Engineer: The target is HypA, a hydrogenase maturation factor from Gammaproteobacteria. Its sequence is: MHELSVVRALLTRLKPYQHREIRRITVEVGTMSCVDGERLQFCFDMVKEEAGLSGAELVIQVVPARAECRHCGRHFTPDKAGDACPCSSHDYTLTSGRQLLLTEIGFG

The starting design is a 74-residue minibinder: NPEARKRRSAENLEPMMAELEALEAEFGEQPGFDDVMKEIAAFLQGLDEEGVSPDEQMARFRAFMEEIKKRLAQ

In silico complex, binder last:
Amino acid sequence: MHELSVVRALLTRLKPYQHREIRRITVEVGTMSCVDGERLQFCFDMVKEEAGLSGAELVIQVVPARAECRHCGRHFTPDKAGDACPCSSHDYTLTSGRQLLLTEIGFG
Amino acid sequence: NPEARKRRSAENLEPMMAELEALEAEFGEQPGFDDVMKEIAAFLQGLDEEGVSPDEQMARFRAFMEEIKKRLAQ
Repeated sequence: MHELSVVRALLTRLKPYQHREIRRITVEVGTMSCVDGERLQFCFDMVKEEAGLSGAELVIQVVPARAECRHCGRHFTPDKAGDACPCSSHDYTLTSGRQLLLTEIGFG
Repeated sequence: NPEARKRRSAENLEPMMAELEALEAEFGEQPGFDDVMKEIAAFLQGLDEEGVSPDEQMARFRAFMEEIKKRLAQ
């Protein structure tokens, strides 16, 4: 996943609202979404003037993943794909952590 | 004509995004790519400060991106 493609999608989602002054854009980024929040912020800031959003702040909320282990039944937080449950099993199901969501548009 | 300048600057967004996305798609996994993106951001900021026309901005951006592509292709 490339963060610039995410920025393009975000800009498309914002376009209907740009007749108002957008001051704040909140995006939830799950740790298993394959999107780096710091890179996303940087990419947005790089193009926001051309997009007509120079007054807008992008707010990224990182959401930890949650998993349920099929071996021991434990709920835990993997930091990346391939992390093991504390019981050392890799056999688990993610219950959350893949989100990449525009959750709020704040106006001035 | 400030309104015409705004419209011309906004017209740069799509071709600029396309160039940046293509660069990221081809070279985004290379070590040091984040540093290259910082160079590009600094270059764009410098163009904004110079106050050149949007057409000139785009021409200078394309020339800079050609230099970047050559460096990354080595």

Where does it sit?

Analyst: On a mostly helical site, where target Leu4, Leu11, Phe42, Met46 and Val47 lie among the charged Arg8, Arg39, Glu49 and Glu50. All structures and outcomes here are computed, not measured.

Engineer: Call the best design so far the template. Binder Met17, in helix 1, rests against target Arg8 and Val47. Is Met17Gln favourable or unfavourable for binding?

Analyst: Strongly unfavourable, by prediction. No reliable pose emerges. Glutamine is similar in size but polar, so this spot probably needs a hydrophobic side chain.

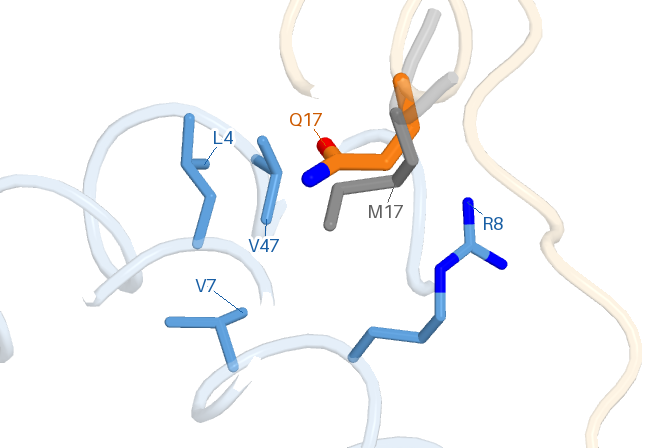
Met17Gln overlaid on the earlier pose, with the old side chain gray, the new one orange, and target Leu4, Val7, Arg8 and Val47 blue. These views use one predicted model apiece and draw its polar contacts as dashes; the text counts only contacts that most of the models share.

Engineer: Binder Leu13 touches target Leu11, Glu50 and Ala51. What is the predicted binding consequence of Leu13Phe?

Analyst: None. The ring meets the same residues, although binder Leu20 loses target Leu4. A larger hydrophobe seems to fit without adding anything, and leucine stays.

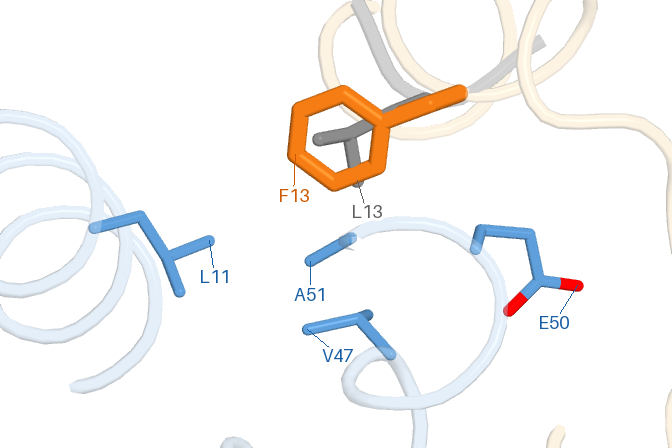
Leu13Phe beside target Leu11, Val47, Glu50 and Ala51.

Engineer: Binder Met16 lies against target Val47 and Glu50. What happens to binding with Met16Arg?

Analyst: It is predicted to stay level. Arginine keeps both contacts, forms a salt bridge with target Glu50 and hydrogen-bonds to the backbone of Met46. The cost of stripping water from the charges may cancel those gains.

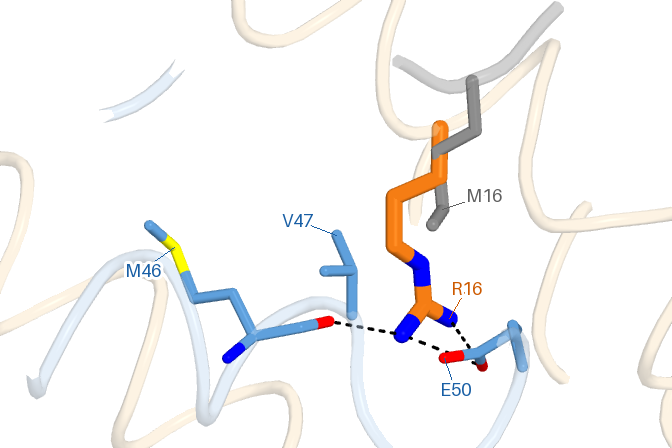
Met16Arg with target Met46, Val47 and Glu50.

Engineer: Binder Glu24 touches target His2 and Leu4, hydrogen-bonds to the backbone of Glu3 and Leu4, and sits near Glu3's like charge. Would swapping the template for Glu24Lys improve our hit?

Analyst: No, a large predicted setback, with no dependable pose. Reversing the charge should ease repulsion, but lysine cannot accept backbone hydrogen bonds and presumably supplies nothing in their place.

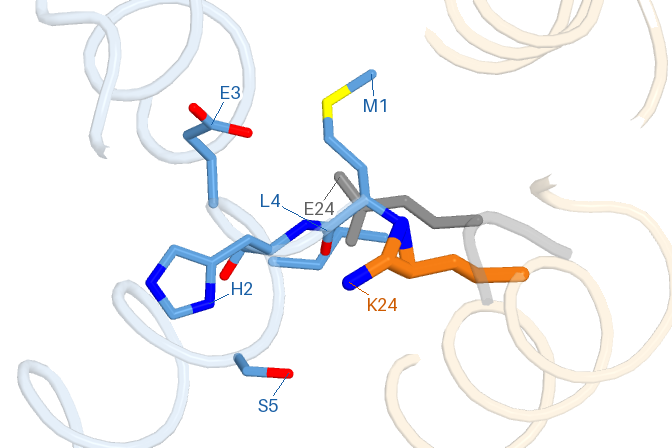
Glu24Lys near target Met1, His2, Glu3, Leu4 and Ser5.

Engineer: Take Glu24Phe at that same position, together with Glu49Ala, where the binder's glutamate has no lasting target contact. Tighter or looser?

Analyst: Tighter, as modelled, and this becomes the template. Phe24 nestles against target Met1, Leu4 and Met46. Binder Phe33 and Met37 also reach target Met1, though some packing elsewhere is lost. Hydrophobic burial plausibly more than replaces the hydrogen bonds, but neither mutation is tested alone.

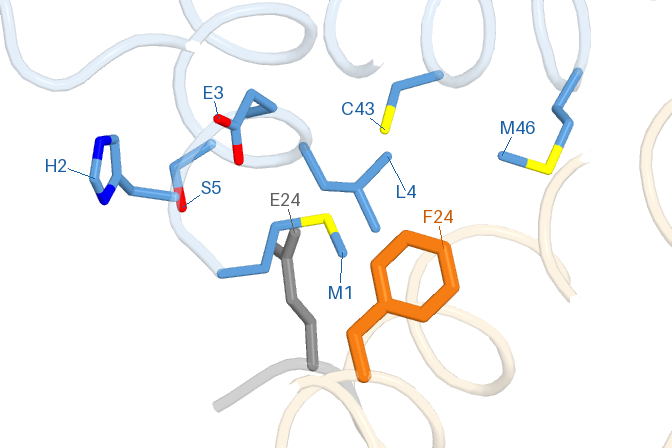
Glu24Phe among target residues including Met1, Leu4, Cys43 and Met46.

Engineer: Binder Glu14 forms a salt bridge with target Arg8, and binder Met37 touches target Met1 and Arg39. With Glu14Phe and Met37Arg, does the binder become less sticky?

Analyst: Yes, far less sticky in the prediction, which finds no convincing pose. Losing the salt bridge could be responsible, as could placing a positive charge beside target Arg39.

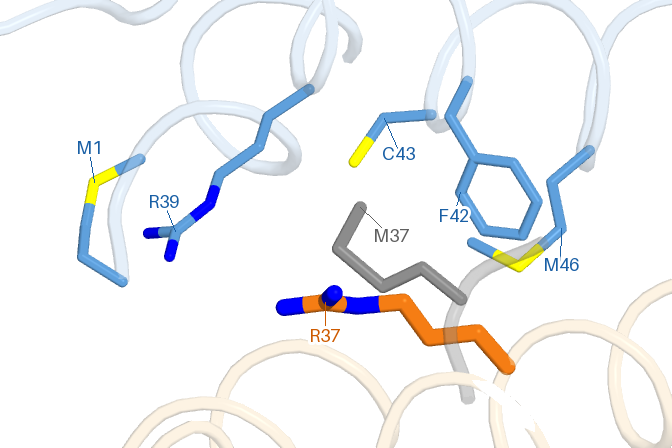
Met37Arg with target Met1, Arg39, Phe42, Cys43 and Met46.

Engineer: Binder Ala10 grazes target Glu50, and binder Ile40 rests on target Met46. Is Ala10Ile with Ile40Thr favourable?

Analyst: Unfavourable for predicted binding. Ile10 makes a backbone-to-backbone hydrogen bond with target Glu50, and Thr40 still meets target Met46. Smaller, polar threonine may cover that methionine less well, but the contacts don't settle the cause.

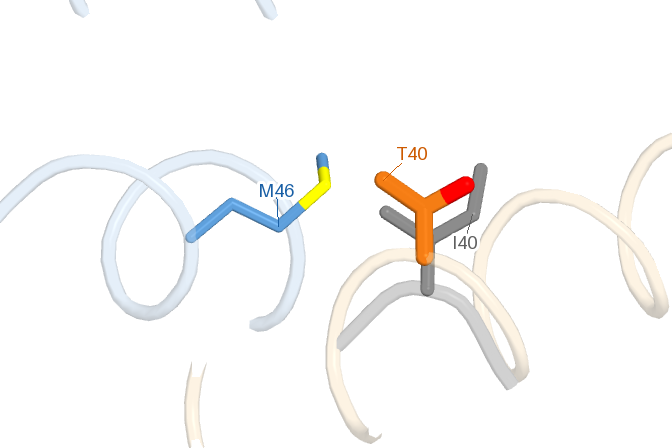
Ile40Thr beside target Met46.

Engineer: Binder Asp34, in helix 2, has a salt bridge to target Arg39. A verdict on the predicted effect of Asp34Asn?

Analyst: Improvement. It joins the template. Asn34 hydrogen-bonds to target Arg39, and binder Met37 regains target Met46. With the target's acidic Glu38 nearby, a neutral amide may suit this spot better than a negative charge.

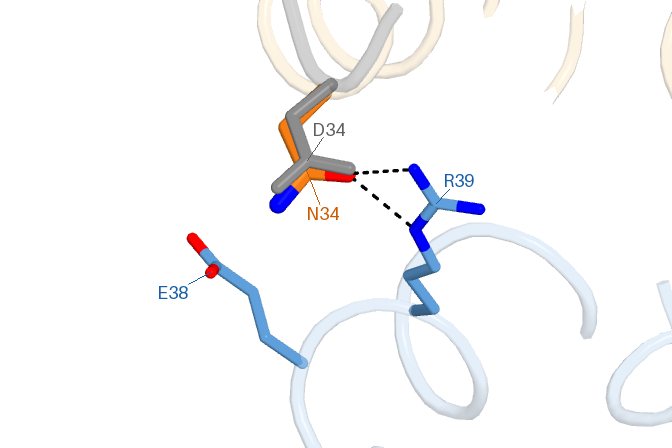
Asp34Asn with target Glu38 and Arg39.

Engineer: Binder Phe33 leans on target Met1. What happens to binding with Phe33Ala?

Analyst: It is expected to stay level. Ala33 only brushes target Arg39, binder Phe24 loses target Leu4 and Met46, and binder Met37 loses Met46 too. The contacts don't explain why this costs so little. The template keeps Phe33.

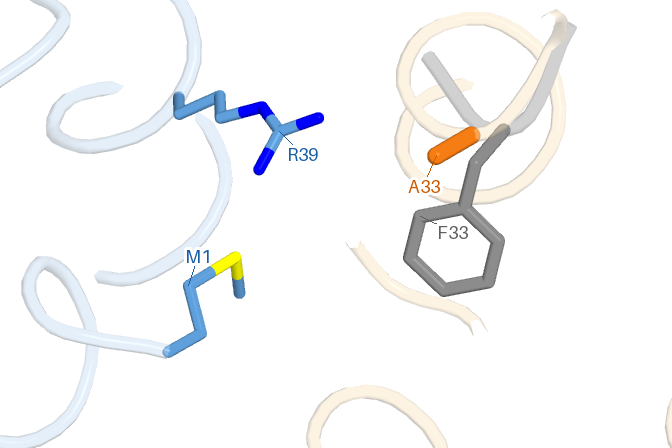
Phe33Ala near target Met1 and Arg39.

Engineer: Binder Asp48 touches target Glu49, close to both its negative charge and that of Glu50. Would Asp48Asn improve our hit?

Analyst: No, the prediction is a lateral change. Asn48 keeps the contact and hydrogen-bonds to target Glu49. Perhaps water already screens the repulsion, leaving little to gain by removing it.

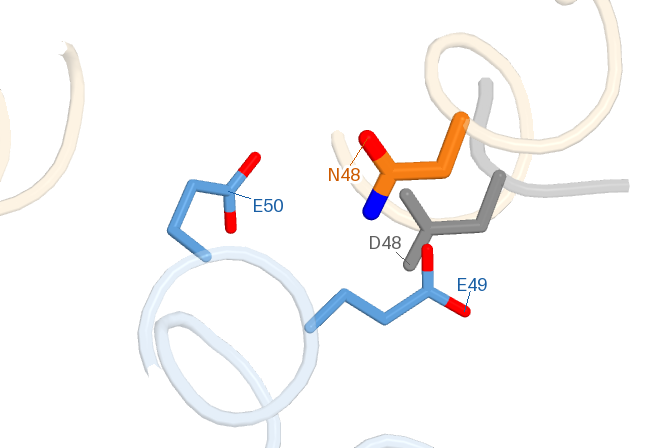
Asp48Asn beside target Glu49 and Glu50.

Engineer: Binder Ala10 skims target Glu50, while binder Phe24 now contacts target Met1, Leu4, Cys43 and Met46. Tighter or looser after Ala10Leu with Phe24Met?

Analyst: Looser, by prediction. Leu10 reaches target Ala51, but Met24 holds only target Met1 and Cys43, and binder Met17 loses target Val47. A flexible methionine probably fills the space less fully than a broad ring, although Leu10 may share the blame.

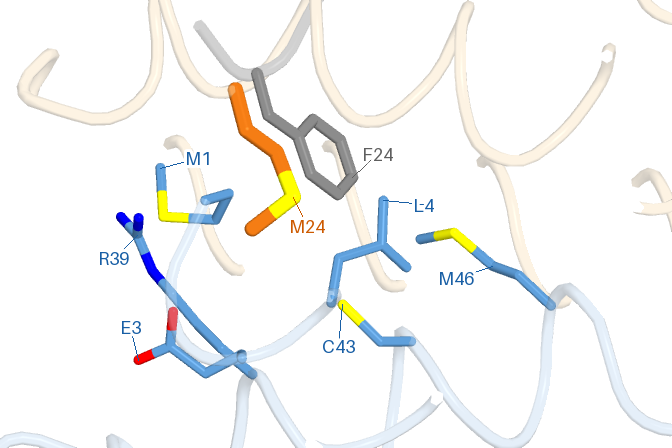
Phe24Met among target residues including Met1, Leu4, Cys43 and Met46.

Engineer: Binder Ala41 scarcely reaches target Met46. Does Ala41Arg make the binder less sticky?

Analyst: No, about equally sticky as modelled. Arg41 lies against target Phe42 and forms a salt bridge with Asp45, and the binder's own Arg8 pairs with target Glu50. Binder Met37 loses target Met46, however, which may offset the new charge pairs.

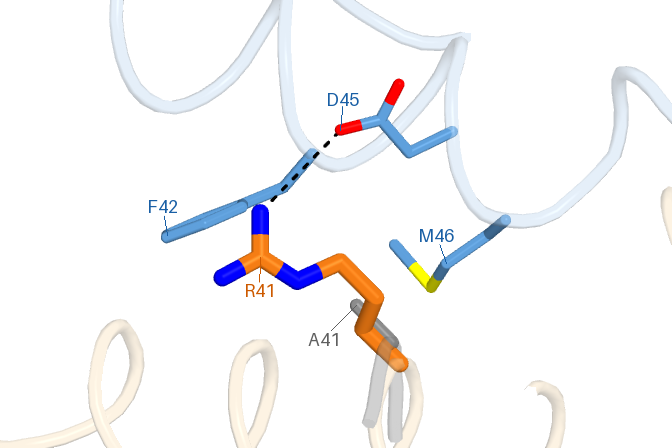
Ala41Arg with target Phe42 and Asp45.

Engineer: Binder Ser9 brushes target Glu49 and Glu50, and binder Met17 sits against target Leu4, Arg8 and Val47. Is Ser9Asn with Met17Gly favourable or unfavourable?

Analyst: Very unfavourable in the prediction, with no trustworthy pose. Glycine removes the side chain and tends to destabilise helices. That fits the Met17Gln result, although Ser9Asn is not tested separately.

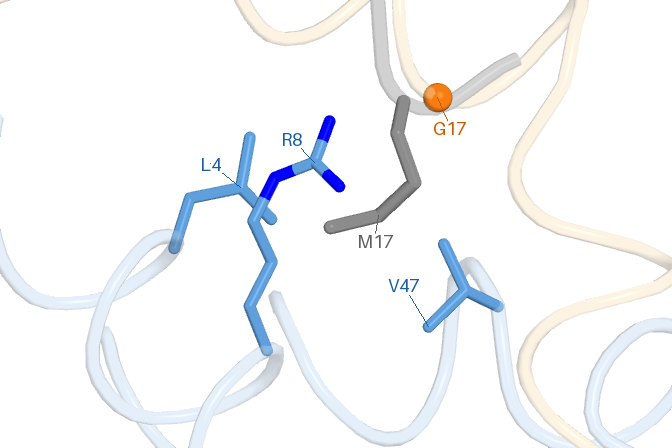
Met17Gly overlaid on the earlier pose, with target Leu4, Arg8 and Val47.

Engineer: Binder Leu20 rests on target Met46. Would Leu20Arg, with Ser9Val at that lightly touching serine, improve on the template?

Analyst: No, a severe computed setback, and the binder's placement becomes uncertain. I suspect the cost of pushing a charge into hydrophobic packing, but valine, a poor helix former, could contribute.

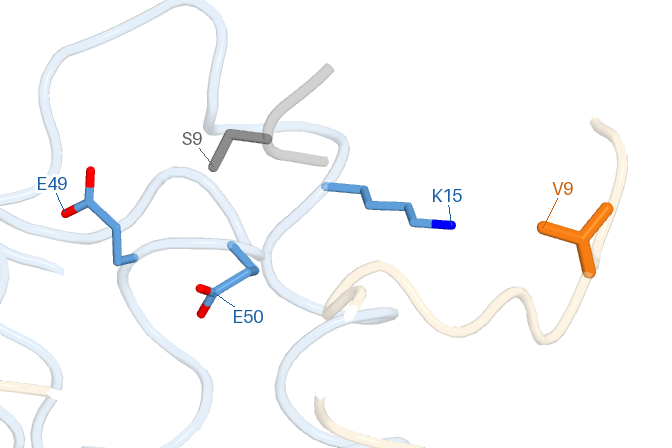
Ser9Val overlaid on the earlier pose, with target Lys15, Glu49 and Glu50.

Engineer: Binder Asn34 hydrogen-bonds to target Arg39, and binder Asp48 sits by target Glu49 and Glu50. Tighter or looser after Asn34Asp with Asp48Ala?

Analyst: Looser, as computed. Asp34 restores the salt bridge, and Ala48 hardly reaches the glutamates. Binder Leu13 and Leu20 lose target Val47 and Met46 respectively, and binder Gly28 loses a backbone hydrogen bond to target Arg39. The decline agrees with the earlier preference for Asn34, though Ala48 may matter too.

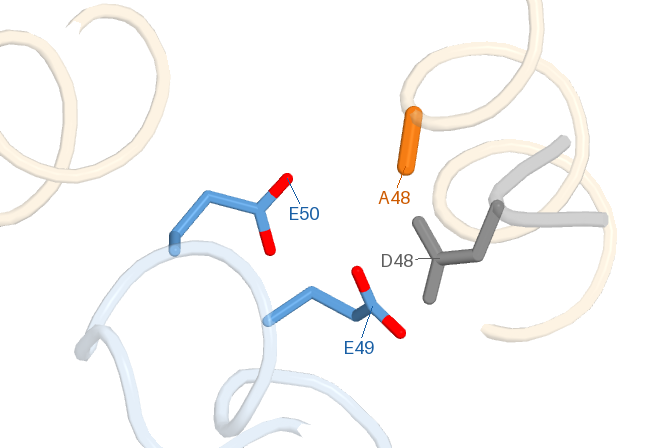
Asp48Ala near target Glu49 and Glu50.

Engineer: Binder Ser9 grazes target Glu49 and Glu50, and binder Gln57, in helix 3, just reaches that same Glu50. With Ser9Arg and Gln57Lys, is the binder less sticky?

Analyst: No, it is predicted to be stickier, and both mutations enter the template. Arg9 lies along the two glutamates, while Lys57 forms a salt bridge with target Glu50. Long, positive side chains likely complement this acidic patch, though their separate shares are unknown.

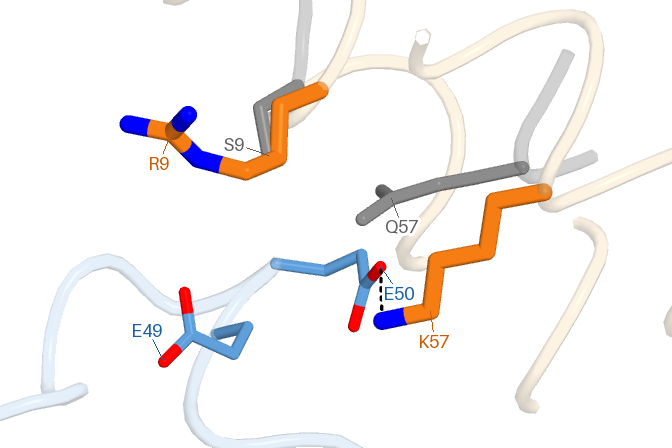
Ser9Arg and Gln57Lys with target Glu49 and Glu50.

Engineer: Binder Asn34 now hydrogen-bonds to target Glu38 and Arg39, and binder Ala41 skims target Phe42 and Met46. Is Asn34Asp with Ala41Leu favourable or unfavourable?

Analyst: Neither; it looks neutral in the prediction. Asp34 pairs with target Arg39 but sits near Glu38's like charge. Leu41 covers target Phe42, Asp45 and Met46, which may compensate for the aspartate. The template is unchanged.

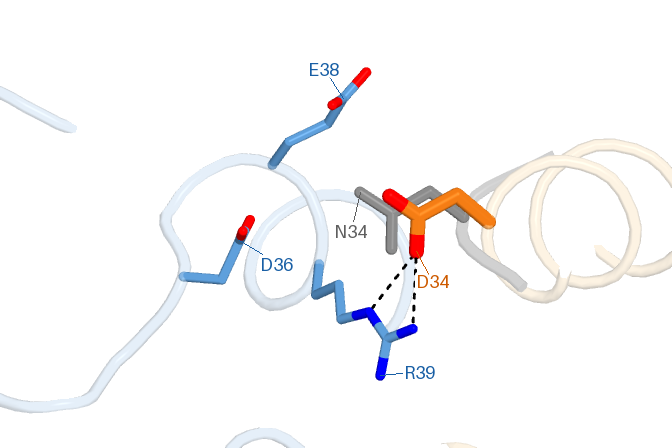
Asn34Asp beside target Asp36, Glu38 and Arg39.

Engineer: Binder Glu21 touches target Leu4 and forms a salt bridge with target Arg8. What is the predicted effect of Glu21Phe, with Ala41Gly at that lightly engaged alanine?

Analyst: None. Phe21 lies against target Leu4, Ser5 and Arg8, and Gly41 only brushes target Met46. New packing may make up for the lost salt bridge. Neither mutation is kept.

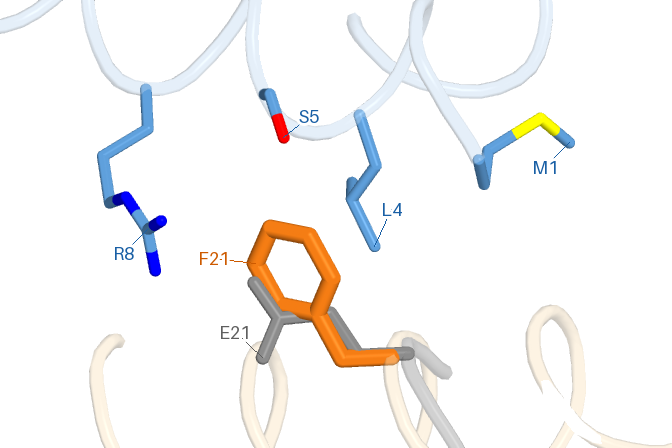
Glu21Phe with target Met1, Leu4, Ser5 and Arg8.

Engineer: Binder Leu13 now contacts target Leu11, Val47, Glu50 and Ala51. What happens to binding with Leu13Asp?

Analyst: It is predicted to deteriorate sharply. Asp13 has no lasting target contact, and the interface rearranges, with binder Arg9 leaving target Glu49 and Glu50. A short, negative side chain probably suits neither the hydrophobic patch nor its acidic neighbours, whereas phenylalanine is tolerated.

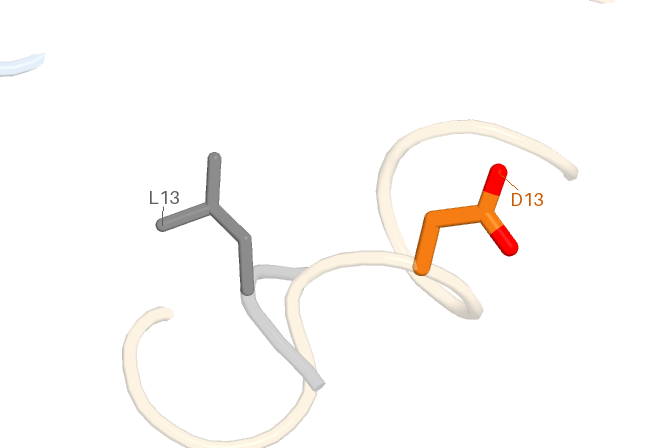
Leu13Asp, with the old binder overlaid on the new pose and no target residue close enough to draw.

Engineer: Which design ranks best overall?

Analyst: The one carrying Ser9Arg, Glu24Phe, Asp34Asn, Glu49Ala and Gln57Lys. It is predicted to bind far better than the start, with a confidently modelled interface. Its sequence is: NPEARKRRRAENLEPMMAELEALFAEFGEQPGFNDVMKEIAAFLQGLDAEGVSPDEKMARFRAFMEEIKKRLAQ

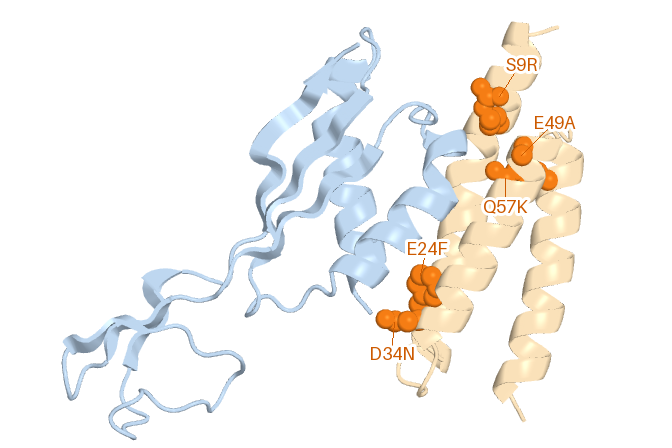
The whole final complex, with the target pale blue, the binder pale orange and the side chains that differ from the start as orange spheres.

Engineer: So what does this target want from a binder?

Analyst: The predictions favour a hydrophobic stripe along binder helix 1: leucine or phenylalanine at 13, methionine at 17, leucine at 20 and phenylalanine at 24. It covers target Met1, Leu4, Leu11, Met46 and Val47, supported by binder Met37 and Ile40 from helix 2. Around it, they favour a neutral amide at binder 34, facing target Glu38 and Arg39, and positive side chains at binder 9 and 57 together, facing target Glu49 and Glu50. The best design also keeps binder Glu14 paired with target Arg8.

They disfavour aspartate at binder 13, glutamine at 17 and lysine at 24. Paired mutations also caution against glycine at 17, arginine at 20 or 37, and smaller side chains at 24 or 40. Extra salt bridges or hydrogen bonds from binder 16, 41 or 48 bring no clear predicted gain, so preserve the hydrophobic centre first, then match the charges at its rim.